# Substitutions in a nanobody modelled against a TLDc domain-containing protein

Target, a TLDc domain-containing protein from Ovalentaria: IILSHLLIASTNKLFFFQVFGAFCSDPFRVSKYCYGTGETFLFSFNPDFQQYRWSGENSYFVSGNWESLQIGGGGGGFALWLDADLYHGASFSCPTFHNAPLSTHEDFIVQDVEVWTVQN

Starting binder, a 122-residue nanobody (VHH): QWQLVESGGGLVQAGGSLRLSCTASGFTFPIYVMGWYRQTAGNEREWVAFIISSGIAAYADSVKGRFTISRDNAKNTVYLQMNSLKPEDTAVYYCATVALRRGGPYYLELYWGQGTPVTVSS

Predicted complex (target, then binder):
């Protein structure tokens, strides 16, 4: 089993530090279909640690294409979106995780992206 | 068995300095975040500072400009340099890490050390 983590450190120009990301059950890949399982979850530090597990409302865990990576979906929202250059991102609440936005502002500039792979 | 070993606490006069350290060992998965909390009697633990593996750090407003956190990834060790100490900084300081729990459903957990007391006399 290959598991992937995504840790995003973001700051805005007002010196606010934010760390947030997702644990995904599948390796990130380009696919025309959503993938992942209910083991997928989100986390944030603002600065208190918060974790958002699967709500059970839909299965829109991960979607990746040439232009972006998206985690969570439904209701016109997504929990985490990153562009292909790993420079811009966005976070909203969404039905998949019933999460609060992971970042202080809905749009953010990525300062650092760390991806880990773990084996079971 | 995982371990968080803290050191560097003690008694110091106001205006003085102390350096705390904490070494993590025995964790199966990468440690994403290392940091410090502190606690006075009868109160909840208060966040002090965090640092991620890349070296990006964040501080509570009450310690900005006086405390500096740093991290040695090769040794899984975090340091807290505390300068210009005030009596209000008196507390038990806890090392904290965030790592993936193994042995069941995967999710992140916050792990704590035993604490190292710091007393700042006036």
């Amino acid at each position: 089993i290959i598991l992937s983590h995504l840790l995003i450190a973001s700051t805005n120009k007002l010196f606010f530090f934010q760390v947030f990301g997702a644990f995904c059950s599948d390796p990130f890949r380009v696919s025309k279909y959503c993938y992942g399982t209910g083991e997928t979850f989100l986390f944030s530090f603002n600065p208190d640690f918060q974790q958002y597990r699967w709500s059970g409302e839909n299965s829109y865990f991960v979607s990746g294409n040439w232009e972006s990576l998206q985690i969570g979906g439904g209701g016109g929202g997504f929990a985490l979106w990153l562009d292909a250059d790993l420079y811009h991102g966005a976070s909203f609440s969404c039905p998949t995780f019933h999460n609060a936005p992971l970042s202080t502002h809905e749009d953010f500039i990525v300062q650092d992206v760390e991806v880990w792979t773990v084996q079971n | 068995q995982w371990q968080l070993v803290e050191s560097g606490g003690g008694l110091v006069q106001a205006g003085g300095s102390l350096r705390l350290s904490c070494t993590a060992s025995g964790f199966t998965f990468p440690i994403y975040v290392m940091g410090w909390y502190r606690q006075t009697a009868g109160n909840e633990r208060e966040w002090v500072a965090f640092i991620i593996s890349s070296g990006i750090a964040a501080y509570a407003d009450s310690v900005k400009g006086r405390f500096t956190i740093s991290r040695d990834n090769a040794k899984n060790t975090v340091y807290l340099q505390m300068n210009s100490l005030k009596p209000e900084d008196t507390a038990v300081y806890y090392c904290a890490t965030v790592a993936l729990r193994r042995g069941g459903p995967y999710y992140l957990e916050l792990y704590w050390g035993q604490g190292t007391p710091v007393t700042v006399s006036s």

The site lay mostly on β-strands of the target. It combined hydrophobic residues, including F17, V19, F23, F41, F43, F45, F49 and W116, with polar ones such as Q111, D112 and E114. Numbering is sequential along each chain and follows no antibody scheme.

All structures and binding outcomes were computed, and none was measured. Each mutant was made from and compared with the best design so far, termed the parent.

## Y106M and Y107M

Y106M with Y107M was predicted to leave the nanobody an equally good binder, and the parent was retained. In CDR3, Y106 had contacted target L3 and F23 and hydrogen-bonded to N120, while Y107 lay against target F41 and R53. The methionines contacted target F23, F41 and Q51, with a backbone hydrogen bond to R53, perhaps offsetting the losses.

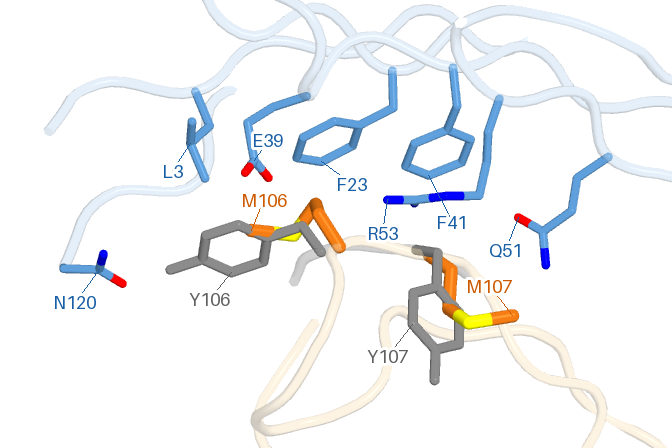
Y106M and Y107M near target F23, F41 and R53, with old side chains gray, new ones orange and target residues blue. Here and below, any dashes link polar atoms that lie close in one sampled model; the text goes by what most predictions agree on, which may be fewer bonds.

## Y106D

For Y106D, the model indicated impaired binding. Aspartate lost the tyrosine's contacts with target L3 and N120 and only grazed F23 and F41. A short, charged side chain probably suited this aromatic surface poorly.

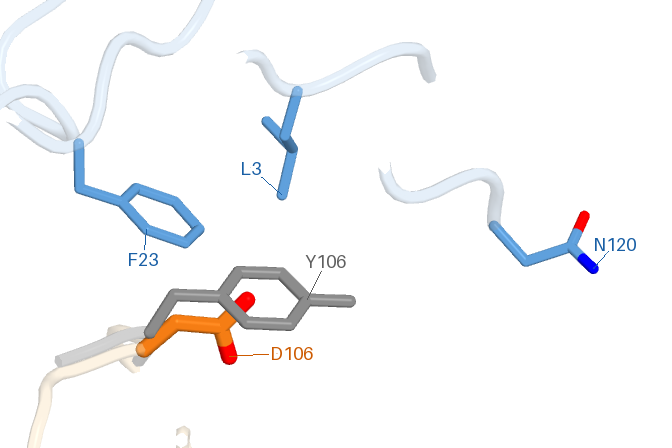
Y106D with target L3, F23 and N120.

## I56S and A58G

Introducing I56S and A58G into CDR2 increased predicted affinity, and both were carried forward. Serine replaced packing against target F17, Q111 and D112 with a hydrogen bond to D112, while glycine kept little of alanine's contact with target F17. Binder I52 also gained contact with target D112. A hydroxyl plausibly suited that carboxylate, although neither substitution was tested alone.

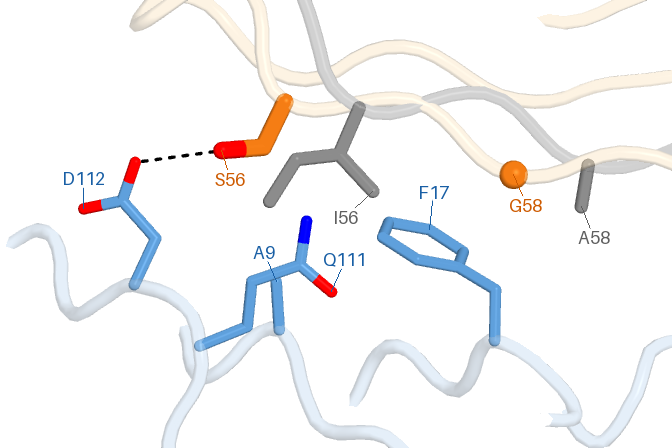
I56S and A58G with target F17, Q111 and D112.

## V33I

For modelled binding, V33I was about neutral and was not kept. This CDR1 residue exchanged target L7 for V19 and F45, apparently an even trade of hydrophobic contacts.

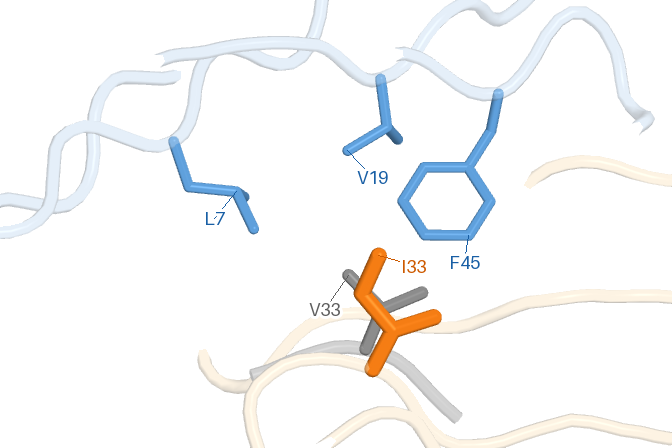
V33I with target L7, V19 and F45.

## I52Y

With I52Y, the complex was expected to form far less readily. The CDR2 isoleucine had nestled against target L7, V19, D112 and E114. Tyrosine may have been too bulky, but the mutant could not be placed reliably, leaving its contacts unknown.

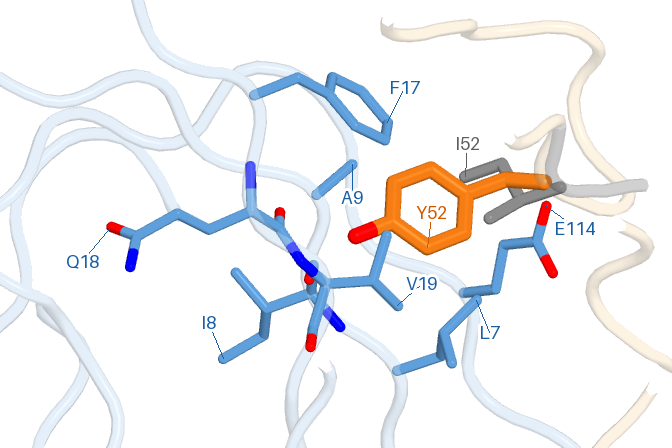
I52Y laid onto the parent's pose, with target L7, V19 and E114.

## L108V

Once L108V was made, the predicted interaction was undermined. Valine preserved the CDR3 leucine's contacts with target F41, F43 and F49 and its backbone hydrogen bond to Q51, and added packing against Q51. The contacts therefore did not explain the decline, though a shorter side chain may have fitted less snugly.

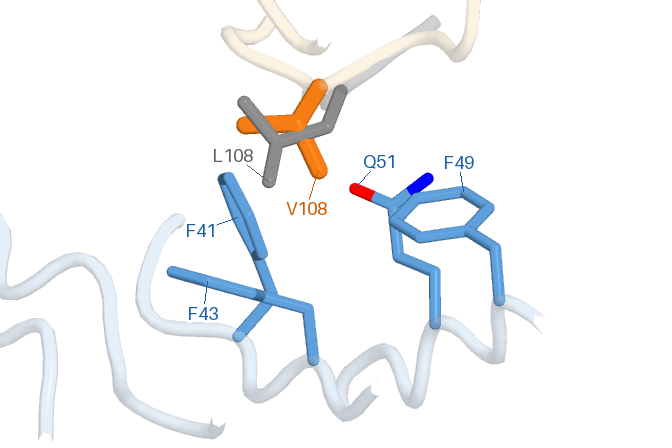
L108V with target F41, F43, F49 and Q51.

## I52T

I52T left a far weaker predicted binder, with no reliable binding orientation. Threonine retains isoleucine's β-branching but is smaller and more polar. Together with I52Y, this suggested that the surface around target V19 required both aliphatic character and a close fit.

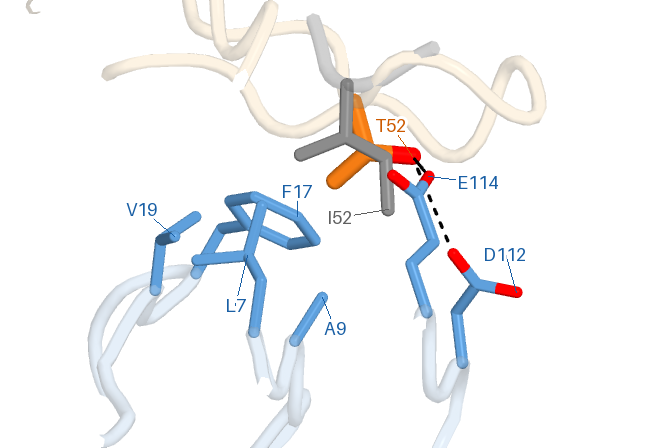
I52T with target L7, V19, D112 and E114.

## P105S

For P105S, the model indicated improved binding, and this mutant became the parent. Proline had only brushed target R53, and serine only brushed target E39, so direct contacts offered no explanation. Removing the proline ring may have let CDR3 settle more favorably.

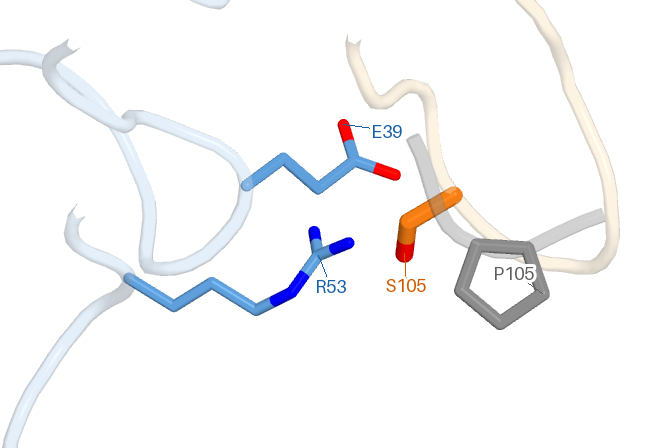
P105S with target E39 and R53.

## P30G

Introducing P30G into CDR1 decreased predicted affinity. Proline had rested against target W116, whereas glycine made no persistent target contact. Lost packing on the indole ring, or a looser loop, could have accounted for the cost in this parent.

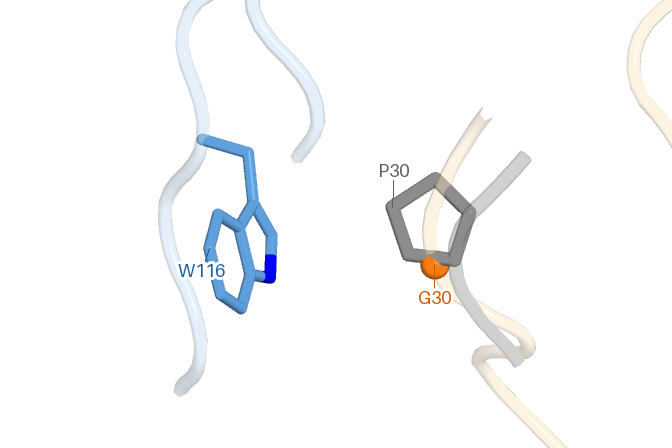
P30G with target W116.

## G58Y

With G58Y, the complex was expected to form much less readily. Where glycine had grazed target F17, tyrosine contacted target S10 and D112 and hydrogen-bonded to the latter. However, binder S54 lost its hydrogen bond to target D112, and binder V98 lost contact with target F49. Accommodating the ring probably disturbed the wider interface.

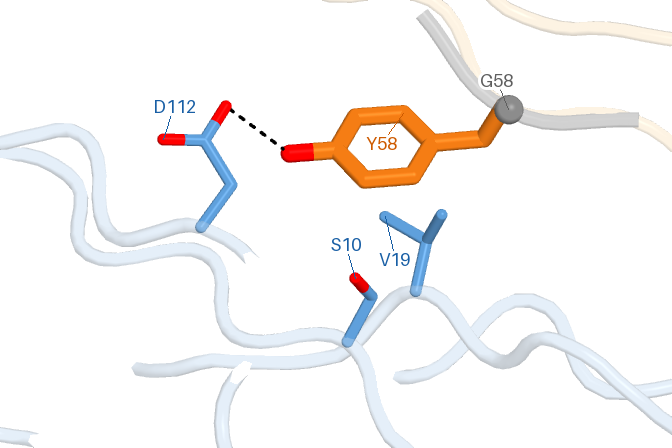
G58Y with target S10, V19 and D112, the parent laid onto the mutant's pose.

## F29Y, P30G and Y32A

For modelled binding, F29Y, P30G and Y32A were jointly beneficial, and all were carried forward. Binder F29 had lacked steady contact, while P30 and Y32 had packed against target W116. All three replacements touched that tryptophan only lightly, and A32 also grazed target I8. Binder R102 gained target N120, and binder L100 lost target F23.

These contacts did not readily explain the gain. Because P30G alone had been unfavorable, the accompanying substitutions appeared to outweigh or alter its effect.

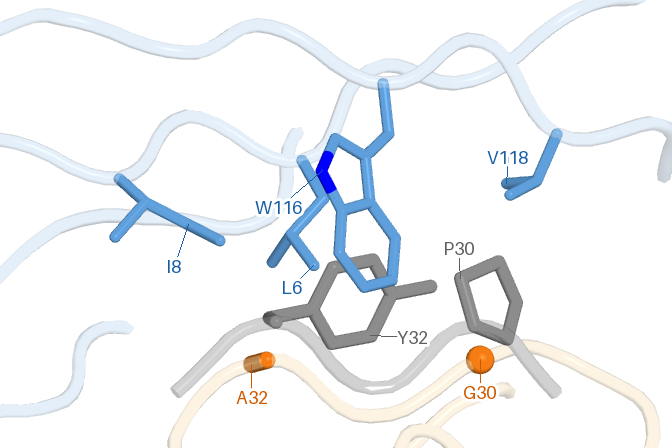
Y32A and P30G with target I8, W116 and V118.

## I31L, I52Y and Y106F

Once I31L, I52Y and Y106F were made, the predicted interaction was severely undermined. Residue 31 still only skimmed target W116, and F106 kept target F23 and V118 but lost a hydrogen bond to the Q119 backbone. Y52 retained target V19 while exchanging I8 and E114 for F17. Binder S53 and Y37 lost hydrogen bonds to target E114 and P47, respectively. Given its earlier result, I52Y was the likeliest cause, although it was not isolated here.

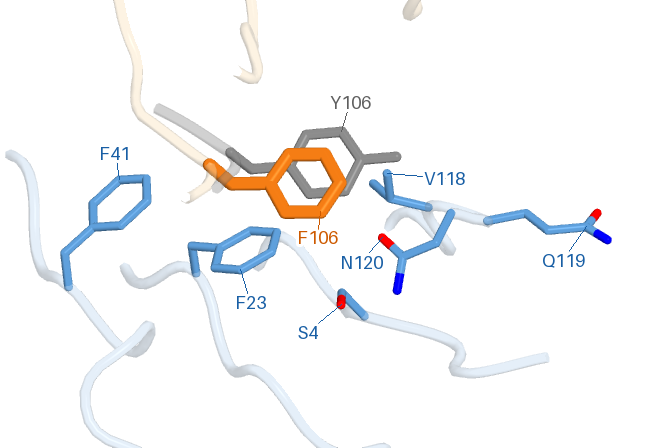
Y106F with target F23, V118, Q119 and N120.

## F50M

F50M left a stronger predicted binder, which became the parent. Methionine kept this CDR2 position's contacts with target F17 and F45 and also reached V19. Its flexible chain may have followed the hydrophobic surface more closely than a rigid ring.

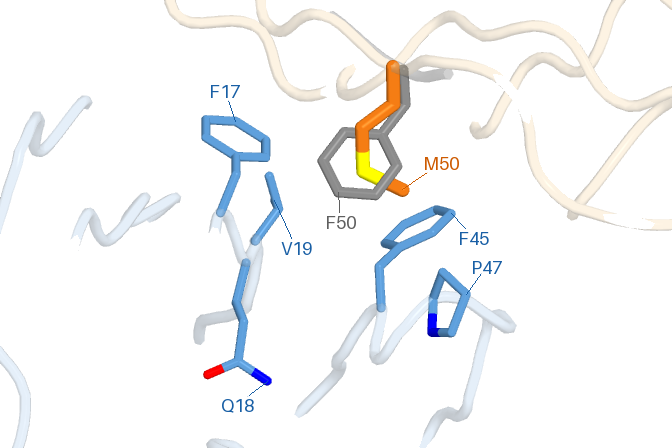
F50M with target F17, V19 and F45.

## S53Y and L110M

For S53Y with L110M, the model indicated impaired binding. In CDR2, Y53 gained target W116 and kept the backbone hydrogen bond to target E114, but lost serine's side-chain bond to it. In CDR3, M110 contacted target F49 as leucine had. The lost bond was a plausible cause, but other contacts also shifted and the substitutions were not separated.

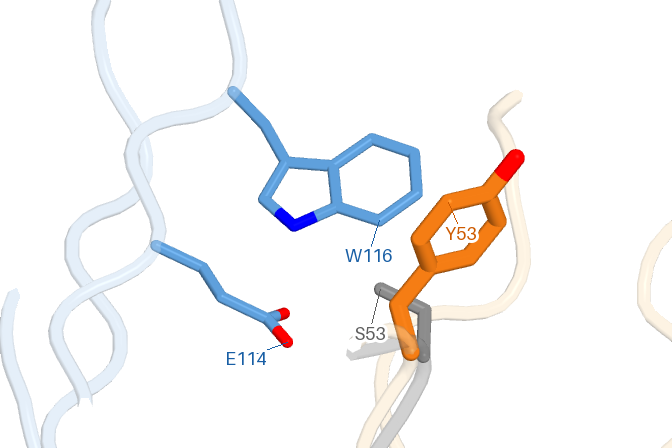
S53Y with target E114 and W116.

## L108T

Introducing L108T greatly decreased predicted affinity. Threonine still contacted target F41 and F49 but lost F43 and the backbone hydrogen bond to Q51. Binder S54 also lost a hydrogen bond to target E114. Alongside L108V, this suggested that shortening the side chain was costly among these phenylalanines, and adding polarity more so.

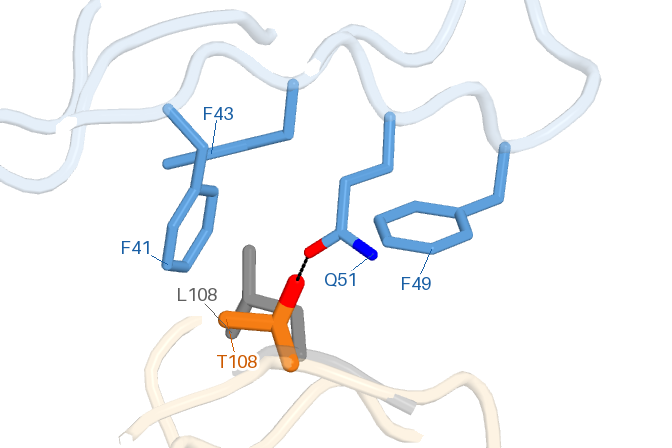
L108T with target F41, F43, F49 and Q51.

## G30D

With G30D, the complex was expected to form less readily. Aspartate lay against target W116, which glycine had scarcely touched, but binder S56, R102 and Y106 lost interactions with target D112, N120 and Q119, respectively. Desolvating a carboxylate against the indole may have cost more than the new packing returned.

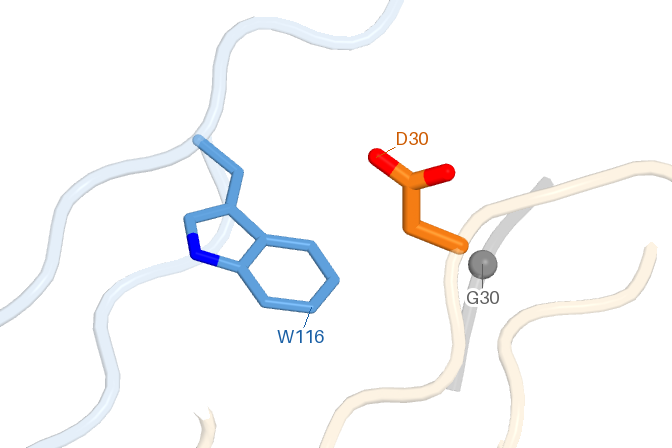
G30D with target W116.

## Y106F

For modelled binding, Y106F alone was about neutral and was not kept. Phenylalanine retained target F23 and V118 and added N120, but lost the hydrogen bond to the Q119 backbone. The hydroxyl thus appeared dispensable.

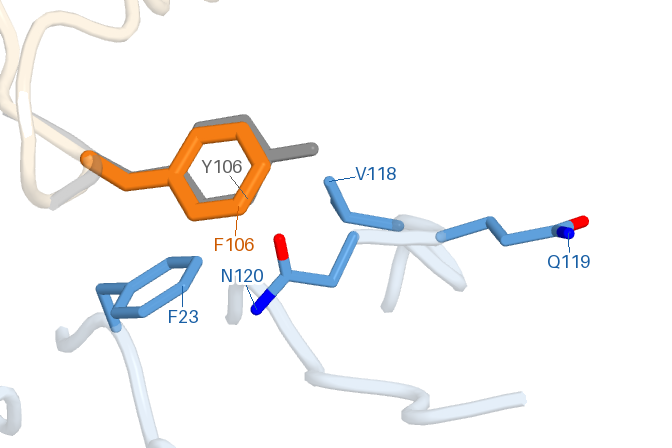
Y106F with target F23, V118, Q119 and N120.

## M50Y

Once M50Y was made, the predicted interaction was undermined. Tyrosine kept target F17, V19 and F45 and added P47, while binder S56 lost its packing against target D112. Both aromatic residues examined here fared worse than methionine, suggesting that adaptable shape mattered more than added contact.

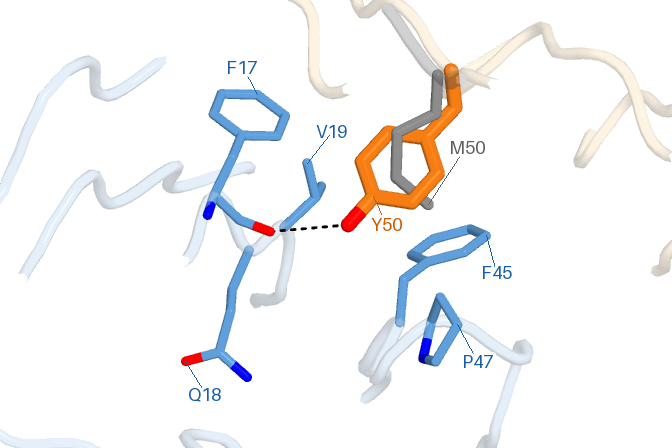
M50Y with target F17, V19, F45 and P47.

## Final design and target preferences

The best design carried F29Y, P30G, Y32A, F50M, I56S, A58G and P105S. It was predicted to bind far better than the starting nanobody, and its interface was modelled with confidence.

Final sequence: QWQLVESGGGLVQAGGSLRLSCTASGFTYGIAVMGWYRQTAGNEREWVAMIISSGSAGYADSVKGRFTISRDNAKNTVYLQMNSLKPEDTAVYYCATVALRRGGSYYLELYWGQGTPVTVSS

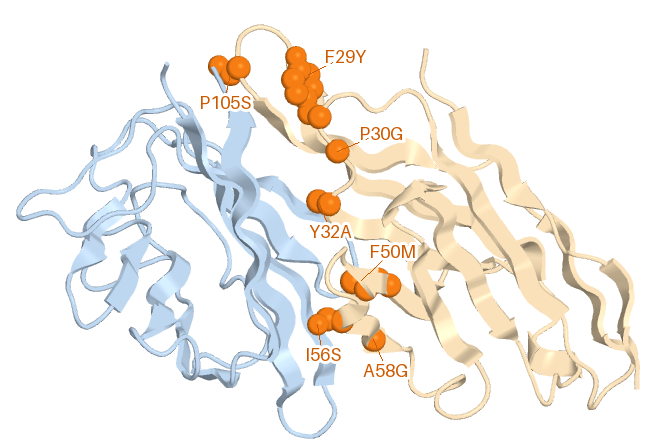
The final complex, with the target pale blue, the binder pale orange and side chains that differ from the start as orange spheres.

The predictions favored well-fitted, nonaromatic hydrophobic side chains at three binder positions: M50 against target F17, V19 and F45, I52 against target I8 and V19, and L108 among target F41, F43 and F49. They also favored a CDR2 with small hydrogen-bond donors, S53, S54 and S56, facing target D112 and E114. Binder position 106 appeared to need a hydrophobic group against target F23, with tyrosine and phenylalanine serving about equally. Serine was preferred to proline at 105, and the CDR1 substitutions were supported only as a set.

The predictions disfavored tyrosine at binder positions 50, 52 and 58, threonine at 52 and 108, valine at 108, and aspartate at 30 and 106. Added bulk was generally unhelpful when it came at the expense of the CDR2 contacts with the target's acidic pair.